# Side-chain preferences of a nanobody against a bacterial phosphohistidine phosphatase

The target is a bacterial phosphohistidine phosphatase: MRHAKSAYPEGVADHDRPLAPRGQREAGLAGDWLRGQLPTIDLVLCSTATRTRETLARTGIDAPVRYVDRLYDSTPGIVIDEINGVGDEVRTLLVVGHEPTTSALALALADPETTNSDAAERISMKFPTSAMAMLRLNGSWADLELGSAQLVDFHVPR

The starting nanobody, numbered sequentially rather than by an antibody scheme, is: EVQLVESGGGVVQPGRSLRLSCAASGFTISNHWMHWVRQAPGKGLEWIGNIFFKDLTVYNPSLKSLVTISRDDSTNTLYLQMNSLRAEDTAIYYCARRGYDDSSPNDDDDFFYWGKGTLVTVSS

Folding the sequences together gives this model.
């Protein structure tokens, strides 16, 4: 999930930028959609940036959260390394991060043989604020690597 | 200032190959999704493909066998290799970068920074 629409208040560092009113509303819509689609989220990996923290809070998701500094100004490789440390008791993981890492990660993990081609095309064109890519894994979190997941869906809560 | 300048267009014979270049300035090309898009005379925009992280590429399925997208990070330059050119490949070719920083009031509508394009004419 990419963080929701952010504000640009004067004198605030990028890491500390809060959500805009639109972002607060759309993060709520994202939470509503997730509750309608999936079993409970078992763990959240969230960037330490204020906008990602506020996005998660506005979703109303009630799950254990790991705030990970390395997800701020990250790469797909860094995010995969963090996911590889997730325990097998976790069935459903949510990652809250930033562009361009969120779109690049979704496509890099996707197996080209099994991936929804419309979702892949949409993600490569634009990954808007509050958007979510849904992937299915067949293996453990420790075994997650490039091309090892199925890209199932891409949702923009508007 | 983000700037994109395409070059390498011109008149080519059918069946020939051509490589287009896009020189980028004001940002590091390897940190962004970079795209190629074309517009044939009297037609709409046609997306060709993109490149990012570890040379991950996504292509328009109808063009996938005809094109290869690459980049050179040392020169901050994007490339489009086109093979077995046909008259229907006559178009203006644009490179583009997506905006991600949500700095505009409507970041969902701010899709790309665009170059001015380079014309490719495939003519026998």
């Amino acid at each position: 999930m990419r963080h929701a629409k952010s504000a640009y208040p004067e004198g605030v560092a990028d890491h500390d930028r809060p959500l805009a009113p639109r972002g607060q509303r759309e993060a709520g819509l994202a939470g509503d959609w997730l509750r309608g689609q999936l079993p409970t989220i078992d763990l959240v990996l969230c960037s330490t940036a204020t906008r990602t923290r506020e996005t998660l809070a506005r979703t109303g998701i009630d799950a254990p959260v790991r705030y990970v500094d390395r997800l701020y100004d990250s790469t797909p490789g860094i995010v995969i390394d963090e996911i590889n440390g997730v325990g097998d008791e976790v069935r459903t993981l949510l990652v809250v991060g930033h562009e361009p890492t969120t779109s690049a990660l979704a496509l890099a993990l996707a197996d080209p043989e099994t991936t929804n081609s419309d979702a892949a095309e949409r993600i490569s064109m634009k990954f808007p604020t509050s958007a979510m890519a849904m992937l299915r894994l067949n293996g453990s979190w420790a075994d997650l690597e490039l091309g090892s997941a199925q890209l199932v869906d891409f949702h923009v809560p508007r | 200032e983000v700037q994109l300048v395409e070059s390498g267009g011109g008149v080519v014979q059918p069946g020939r190959s051509l490589r287009l270049s896009c020189a980028a300035s004001g940002f590091t090309i390897s940190n962004h999704w970079m795209h190629w898009v074309r517009q044939a005379p009297g037609k709409g925009l046609e997306w060709i493909g993109n490149i990012f992280f570890k040379d991950l590429t996504v292509y328009n399925p109808s063009l996938k066998s005809l094109v290869t997208i690459s980049r050179d990070d040392s020169t901050n330059t994007l490339y489009l290799q086109m093979n077995s050119l046909r008259a229907e490949d006559t178009a203006i070719y644009y490179c583009a970068r997506r905006g991600y920083d949500d700095s505009s009031p409507n970041d969902d509508d701010d899709f790309f920074y665009w170059g001015k394009g380079t014309l490719v004419t495939v003519s026998s």

All structures and outcomes below are computed predictions, plausible but not verified by measurement.

## CDR2 and the target's helices

When Asn50→Asp and Phe53→Tyr are introduced into the binder, the predicted complex is far tighter. Asp50 keeps the hydrogen bond to target Ser124, which a carboxylate may accept more strongly than an amide. Tyr53 still rests on target Pro76, and adds contact with target Ala108 and a hydrogen bond to the backbone of target Gly77. Either swap could account for the gain, and both enter the working design.

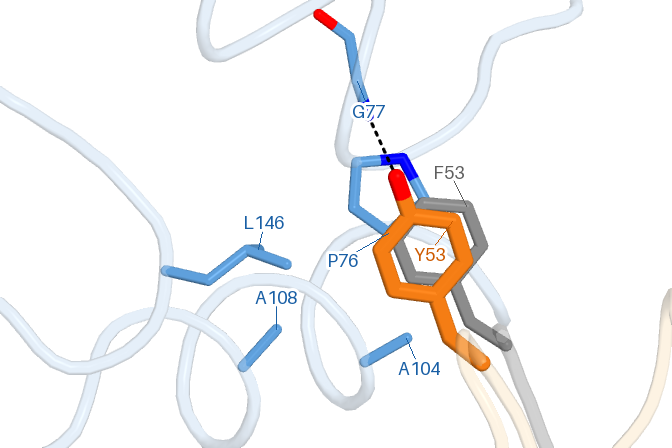
Phe53→Tyr beside target Pro76, Gly77 and Ala108, with the old side chain gray, the new one orange and target residues blue. Only one of the repeated predictions is pictured each time, with dashes for its possible hydrogen bonds; some don't hold up in repeat predictions, and the text doesn't count them.

Consider next Asp50→Asn with Leu56→Ile, a pair that greatly hurts predicted binding. Asn50 bonds to both the side chain and backbone of target Ser124, and Ile56 touches target Ala108 as well as Leu107, so the local contacts do not explain the decline. The missing charge may matter, as may several lost CDR3 contacts. Neither swap is kept.

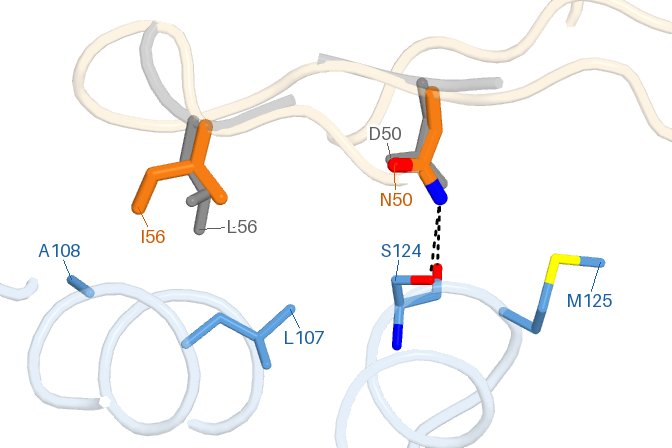
Leu56→Ile and Asp50→Asn near target Leu107, Ala108 and Ser124.

With Asp50→Asn and Tyr53→Trp in place, the binder is predicted to fall far short of the working design. Asn50 now bonds only to the backbone of target Ser124. Trp53 spreads over target Pro76, Gly77, Ala108 and Leu146 but gives up the tyrosine's hydrogen bond. This rejected variant shares Asn50 with the previous one, which suggests that aspartate is preferred there.

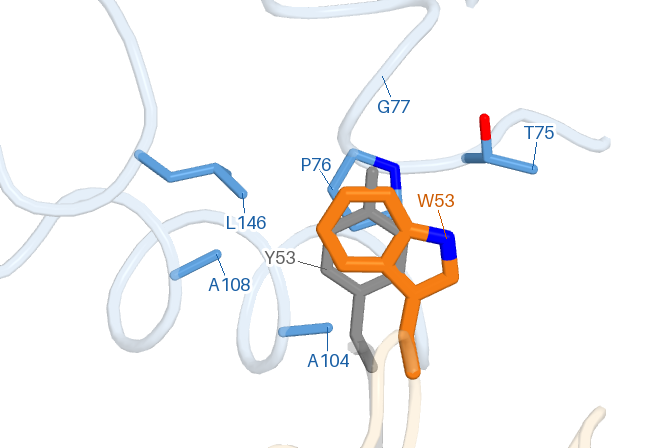
Tyr53→Trp among target Pro76, Gly77, Ala108 and Leu146.

## CDR3 and the CDR2 turn

The next variant carries Tyr100→Arg, Asp102→Gln and Asp107→Glu. Predicted affinity worsens sharply, and no reliable pose is found. In the working design, which is retained, Tyr100 lies against target Glu99 and Pro100, Asp102 forms salt bridges with target Arg17 and Arg51, and Asp107 pairs with target Arg22. Removing an acid and adding a base plausibly suits this arginine-rich surface poorly.

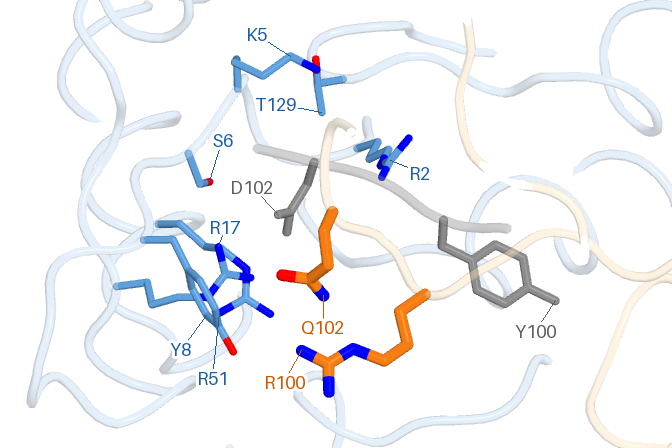
Asp102→Gln and Tyr100→Arg, laid onto the earlier pose near target Arg2, Arg17 and Arg51.

When Tyr53→Trp and Phe111→Ser are introduced, the modelled complex is weaker. Trp53 again trades the hydrogen bond to target Gly77 for broader packing. Binder position 111 has no persistent target contact with either side chain, although neighboring Asp110 loses touch with target Lys126. The cost cannot be assigned to one swap, and the pair is set aside.

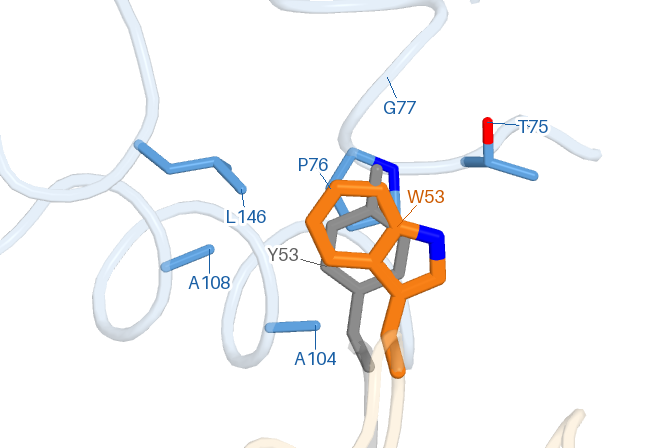
Tyr53→Trp beside target Thr75, Pro76, Gly77 and Leu146.

Turning to Leu56→Pro with Tyr100→Asn, predicted binding suffers severely, and the binder cannot be placed with confidence. The swaps remove a leucine that touched target Leu107 and a ring that covered target Glu99 and Pro100. Proline may also distort CDR2, while asparagine offers little packing surface. The working design stands.

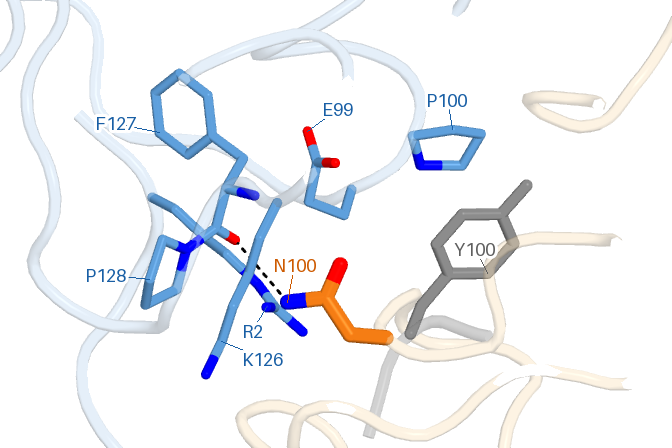
Tyr100→Asn near target Arg2, Glu99 and Pro100.

With Tyr53→Phe and Ser104→Trp in place, the binder greatly underperforms the working design in the prediction. Phe53 packs against target Pro76, Ala108 and Leu146 but has no hydroxyl to offer target Gly77. Trp104 preserves the backbone hydrogen bond to target Lys5 without adding any packing, and nearby CDR3 backbone bonds to target Arg2, Ser6 and Arg22 disappear. The missing hydroxyl or a disturbed loop could be responsible, and neither swap is kept.

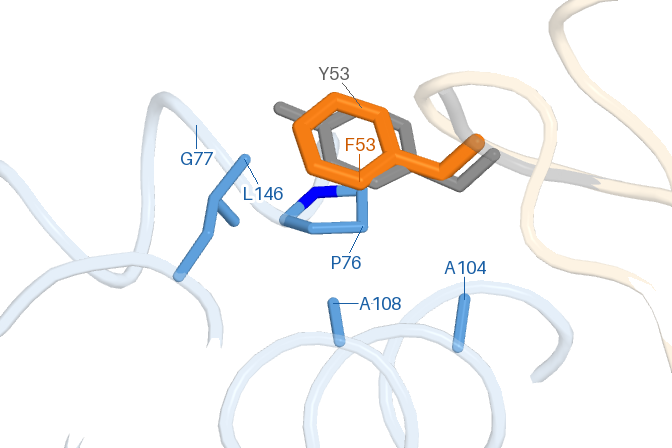
Tyr53→Phe with target Pro76, Gly77, Ala108 and Leu146.

Leu56→Ile and Pro105→Glu come next. Predicted affinity is about maintained. Binder position 56 shifts its contact from target Leu107 to Ala108, and Glu105 loses the backbone hydrogen bond that proline made to target Arg22. Both positions appear tolerant of these swaps, but the working design stays as it is.

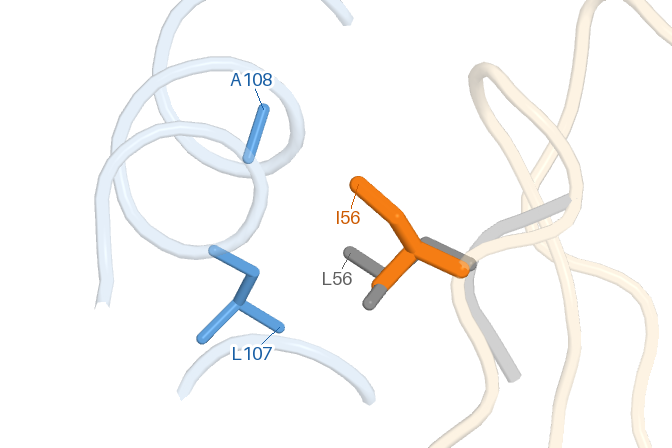
Leu56→Ile beside target Leu107 and Ala108.

## CDR1 and its neighbors on the helical face

When Trp33→Ile and His35→Ala are introduced, the computed complex is weaker. Trp33 had hydrogen-bonded to target Ser103 and leaned on target Leu107 and Ser124, whereas the smaller Ile33 reaches only target Ser103 and Ala104. Ala35 loses the histidine's contact with target Met125. Shrinking both side chains probably leaves this face underfilled, and the variant is dropped.

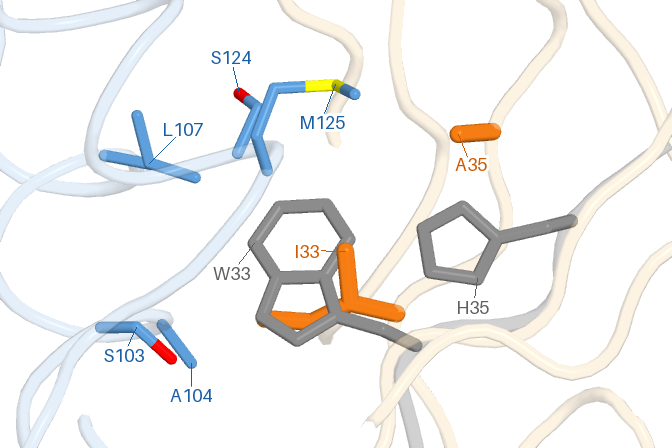
Trp33→Ile and His35→Ala opposite target Ser103, Leu107, Ser124 and Met125.

Consider now Trp33→Phe with Tyr53→Trp, which together help predicted binding. Phe33 gives up a hydrogen bond but lies against target Ser103, Ala104 and Leu107, while Trp53 covers target Pro76, Gly77, Ala108 and Leu146. The binder's His35 and Trp47 also gain contacts with target Ser124. Since Trp53 previously appeared only in weaker variants, the smaller ring at position 33 may let this face settle more closely. Both swaps join the working design.

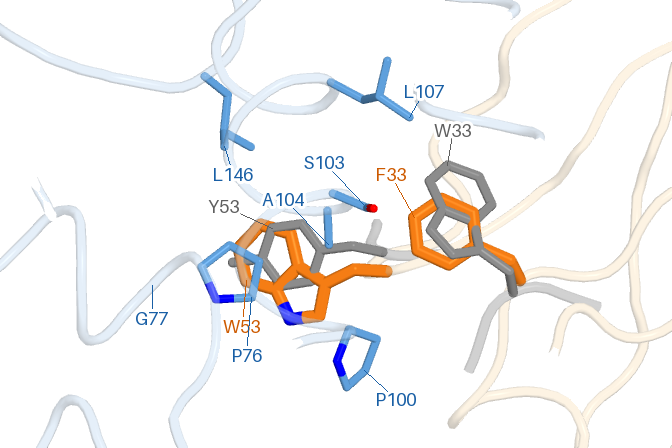
Tyr53→Trp and Trp33→Phe with target Pro76, Ser103, Ala104, Leu107 and Leu146.

With Trp53→Tyr and Arg98→Thr in place, the binder is predicted to do far worse than the working design, and its pose becomes uncertain. Arg98 had formed a salt bridge with target Glu99, bonded to target Ser103 and the backbone of target Ile123 and Ser124, and touched target Met125. Threonine is too short to span these partners. Because Tyr53 served well earlier, losing the arginine is the likelier cause. Neither swap is carried forward.

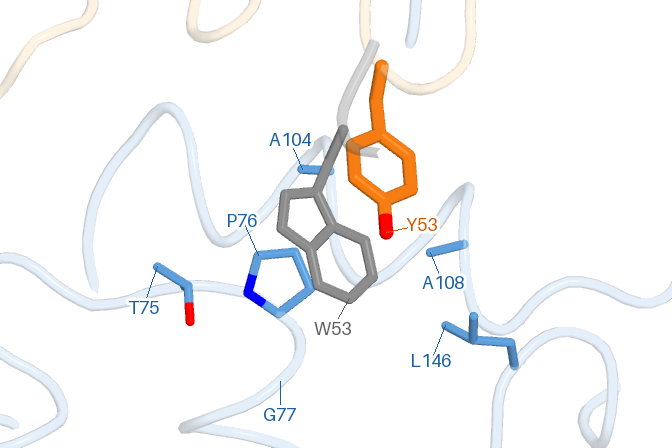
Trp53→Tyr near target Pro76, Gly77, Ala108 and Leu146.

## The charged pocket and its flanks

The next variant combines Leu56→Ile, Ser103→Arg and Phe111→Ser in the binder. Predicted affinity improves. The binder's Ser103 had no stable partner, but Arg103 forms salt bridges with target Asp14 and Asp73, and adjacent Asp102 gains hydrogen bonds to target Arg17 and His98. Ile56 keeps the contact with target Ala108, and Ser111 stays off the interface. The new charge pairing is the most plausible source of the gain, though it is not isolated, and all three swaps enter the working design.

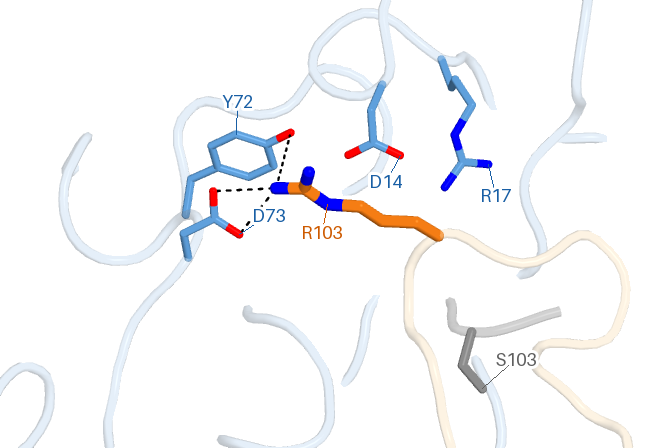
Ser103→Arg near target Asp14 and Asp73, with the old binder laid onto the new pose.

When Phe33→Val, Asp50→Lys and Phe112→Tyr are introduced, the modelled complex is far weaker and the pose shifts. Val33 leaves the patch around target Ala104 for target Ser124 and Met125. Lys50 pairs with target Glu121 instead of bonding to Ser124, and Tyr112 loses the contact with target Met125. The new salt bridge apparently cannot repay the displaced packing, and the variant is rejected.

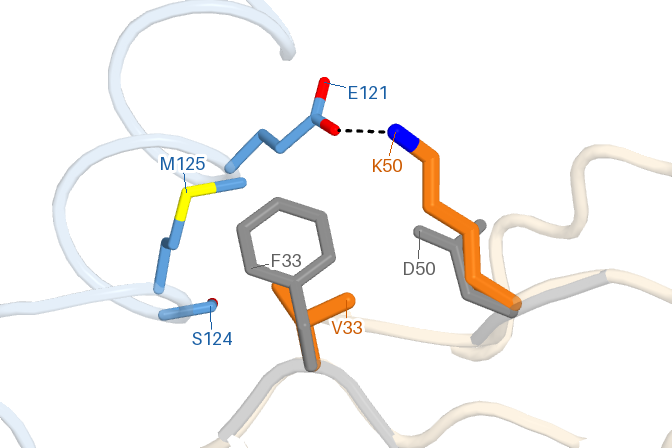
Phe33→Val and Asp50→Lys near target Glu121, Ser124 and Met125, with the old binder laid onto the new pose.

Turning to Arg98→Gly with Arg103→Thr, expected binding is greatly reduced. Gly98 retains none of the arginine's network, and Thr103 touches target Tyr72 and Asp73 without forming salt bridges. The binder's Asp102 also loses its hold on target Arg51 and His98. Both arginines stay in the working design, where they probably anchor CDR3 to acidic target residues.

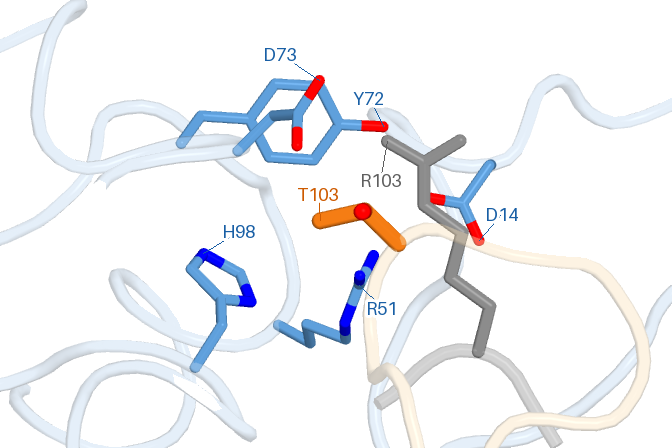
Arg103→Thr near target Asp14, Tyr72 and Asp73, with the old binder laid onto the new pose.

With Arg103→Leu and Phe112→Val in place, predicted binding falls far below that of the working design. Leu103 makes a backbone hydrogen bond to target Tyr8 but cannot pair with target Asp14 or Asp73, and Val112 no longer reaches target Met125. Binder Asp102 again parts from target Arg51 and His98, suggesting that Arg103 helps position its neighbor. The swaps are discarded.

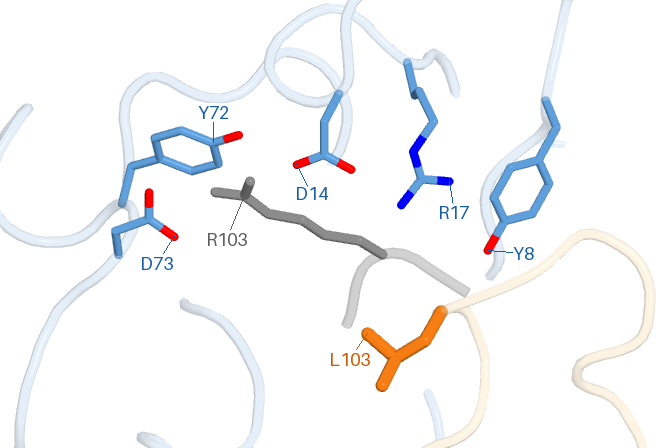
Arg103→Leu among target Tyr8, Asp14 and Asp73.

Trp53→Tyr and Asp102→Glu follow. Computed affinity is essentially unchanged. Tyr53 recovers the hydrogen bond to target Gly77 at the expense of some packing. The longer Glu102 sheds several of the aspartate's contacts but keeps the salt bridge to target Arg51 and the hydrogen bond to target His98, which may be the ones that matter most. The working design keeps Trp53 and Asp102.

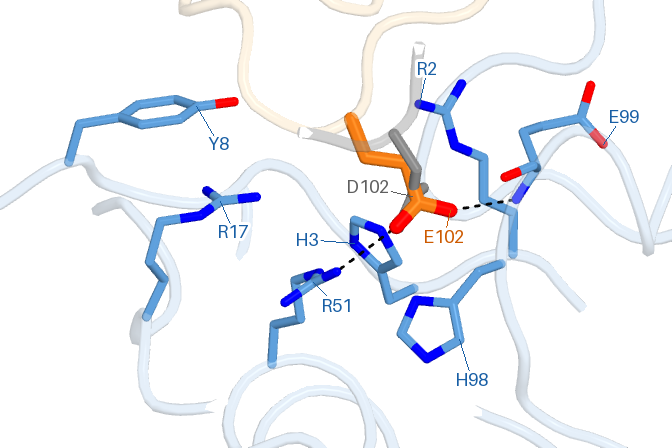
Asp102→Glu among target Arg2, Tyr8, Arg51 and His98.

When Phe52→Ile and Asp108→Asn are introduced, the predicted complex is about as tight as before. Ile52 contacts target Leu107 in place of Pro100 and Ala104. Asp108 had formed salt bridges with target Arg2, Arg22 and Arg158, whereas Asn108 only grazes Arg22. The contacts do not explain so small an effect, although exposed salt bridges often contribute little. Neither swap is adopted.

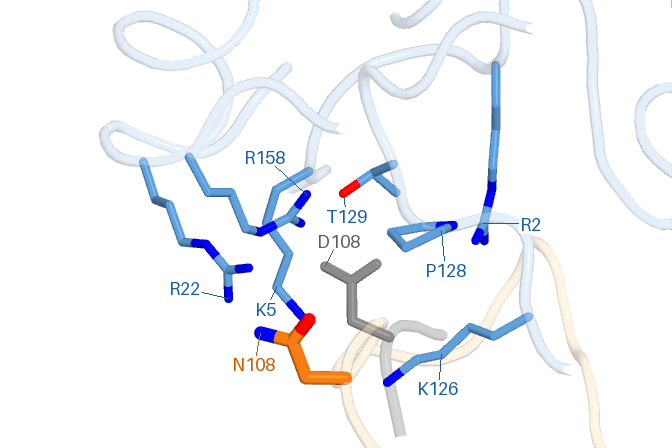
Asp108→Asn near target Arg2, Arg22, Thr129 and Arg158.

Consider Phe33→Lys, Pro105→Leu and Asp109→Asn, which together severely hurt predicted binding and leave no dependable pose. Phe33 had covered target Ser103, Ala104 and Leu107, a largely nonpolar patch where burying a lysine is probably costly. Pro105 had contacted target Lys5 and Tyr8, while Asp109 merely brushed target Lys126. Their separate contributions are unknown, and none of the swaps is kept.

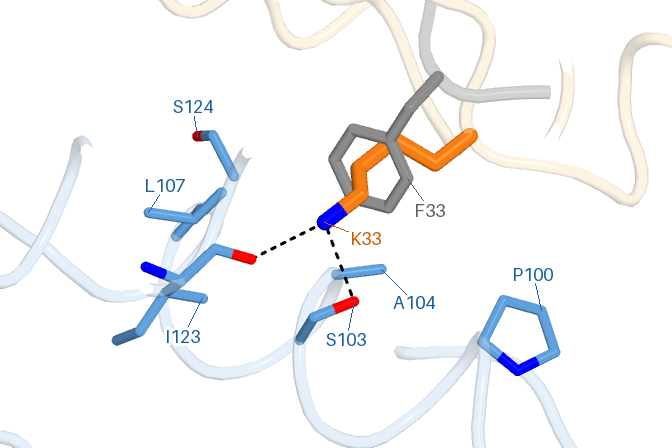
Phe33→Lys opposite target Ser103, Ala104 and Leu107.

## The interface as a whole

The best design overall carries Trp33→Phe, Asn50→Asp, Phe53→Trp, Leu56→Ile, Ser103→Arg and Phe111→Ser. It is predicted to bind far better than the starting nanobody, with a confidently modelled interface.

Its sequence is: EVQLVESGGGVVQPGRSLRLSCAASGFTISNHFMHWVRQAPGKGLEWIGDIFWKDITVYNPSLKSLVTISRDDSTNTLYLQMNSLRAEDTAIYYCARRGYDDRSPNDDDDSFYWGKGTLVTVSS

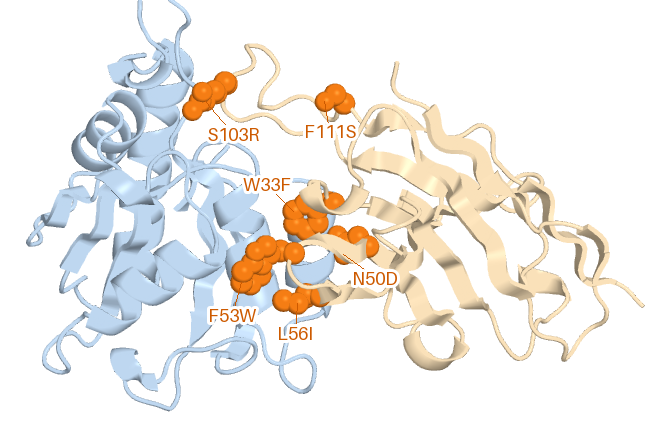
The whole final complex, with the target pale blue, the binder pale orange and side chains that differ from the start as orange spheres.

On the target's helical face, the predictions favor aromatic packing: phenylalanine at binder position 33 against target Ala104 and Leu107, and tryptophan or tyrosine at binder position 53 over target Pro76. They also favor aspartate at binder position 50, facing target Ser124, while leucine or isoleucine serves at binder position 56.

In CDR3, they favor matched charges: Arg98 toward target Glu99, Arg103 toward target Asp14 and Asp73, and an acid at position 102 toward target Arg51 and His98. The binder's His35, Tyr100 and Phe112 seem worth retaining, although each was changed only alongside other residues. Binder positions 52 and 108 appear more forgiving than their contacts suggest.

The predictions disfavor designs with an aliphatic or charged side chain at binder position 33, asparagine or lysine at 50, proline at 56, or an uncharged residue in place of Arg98 or Arg103.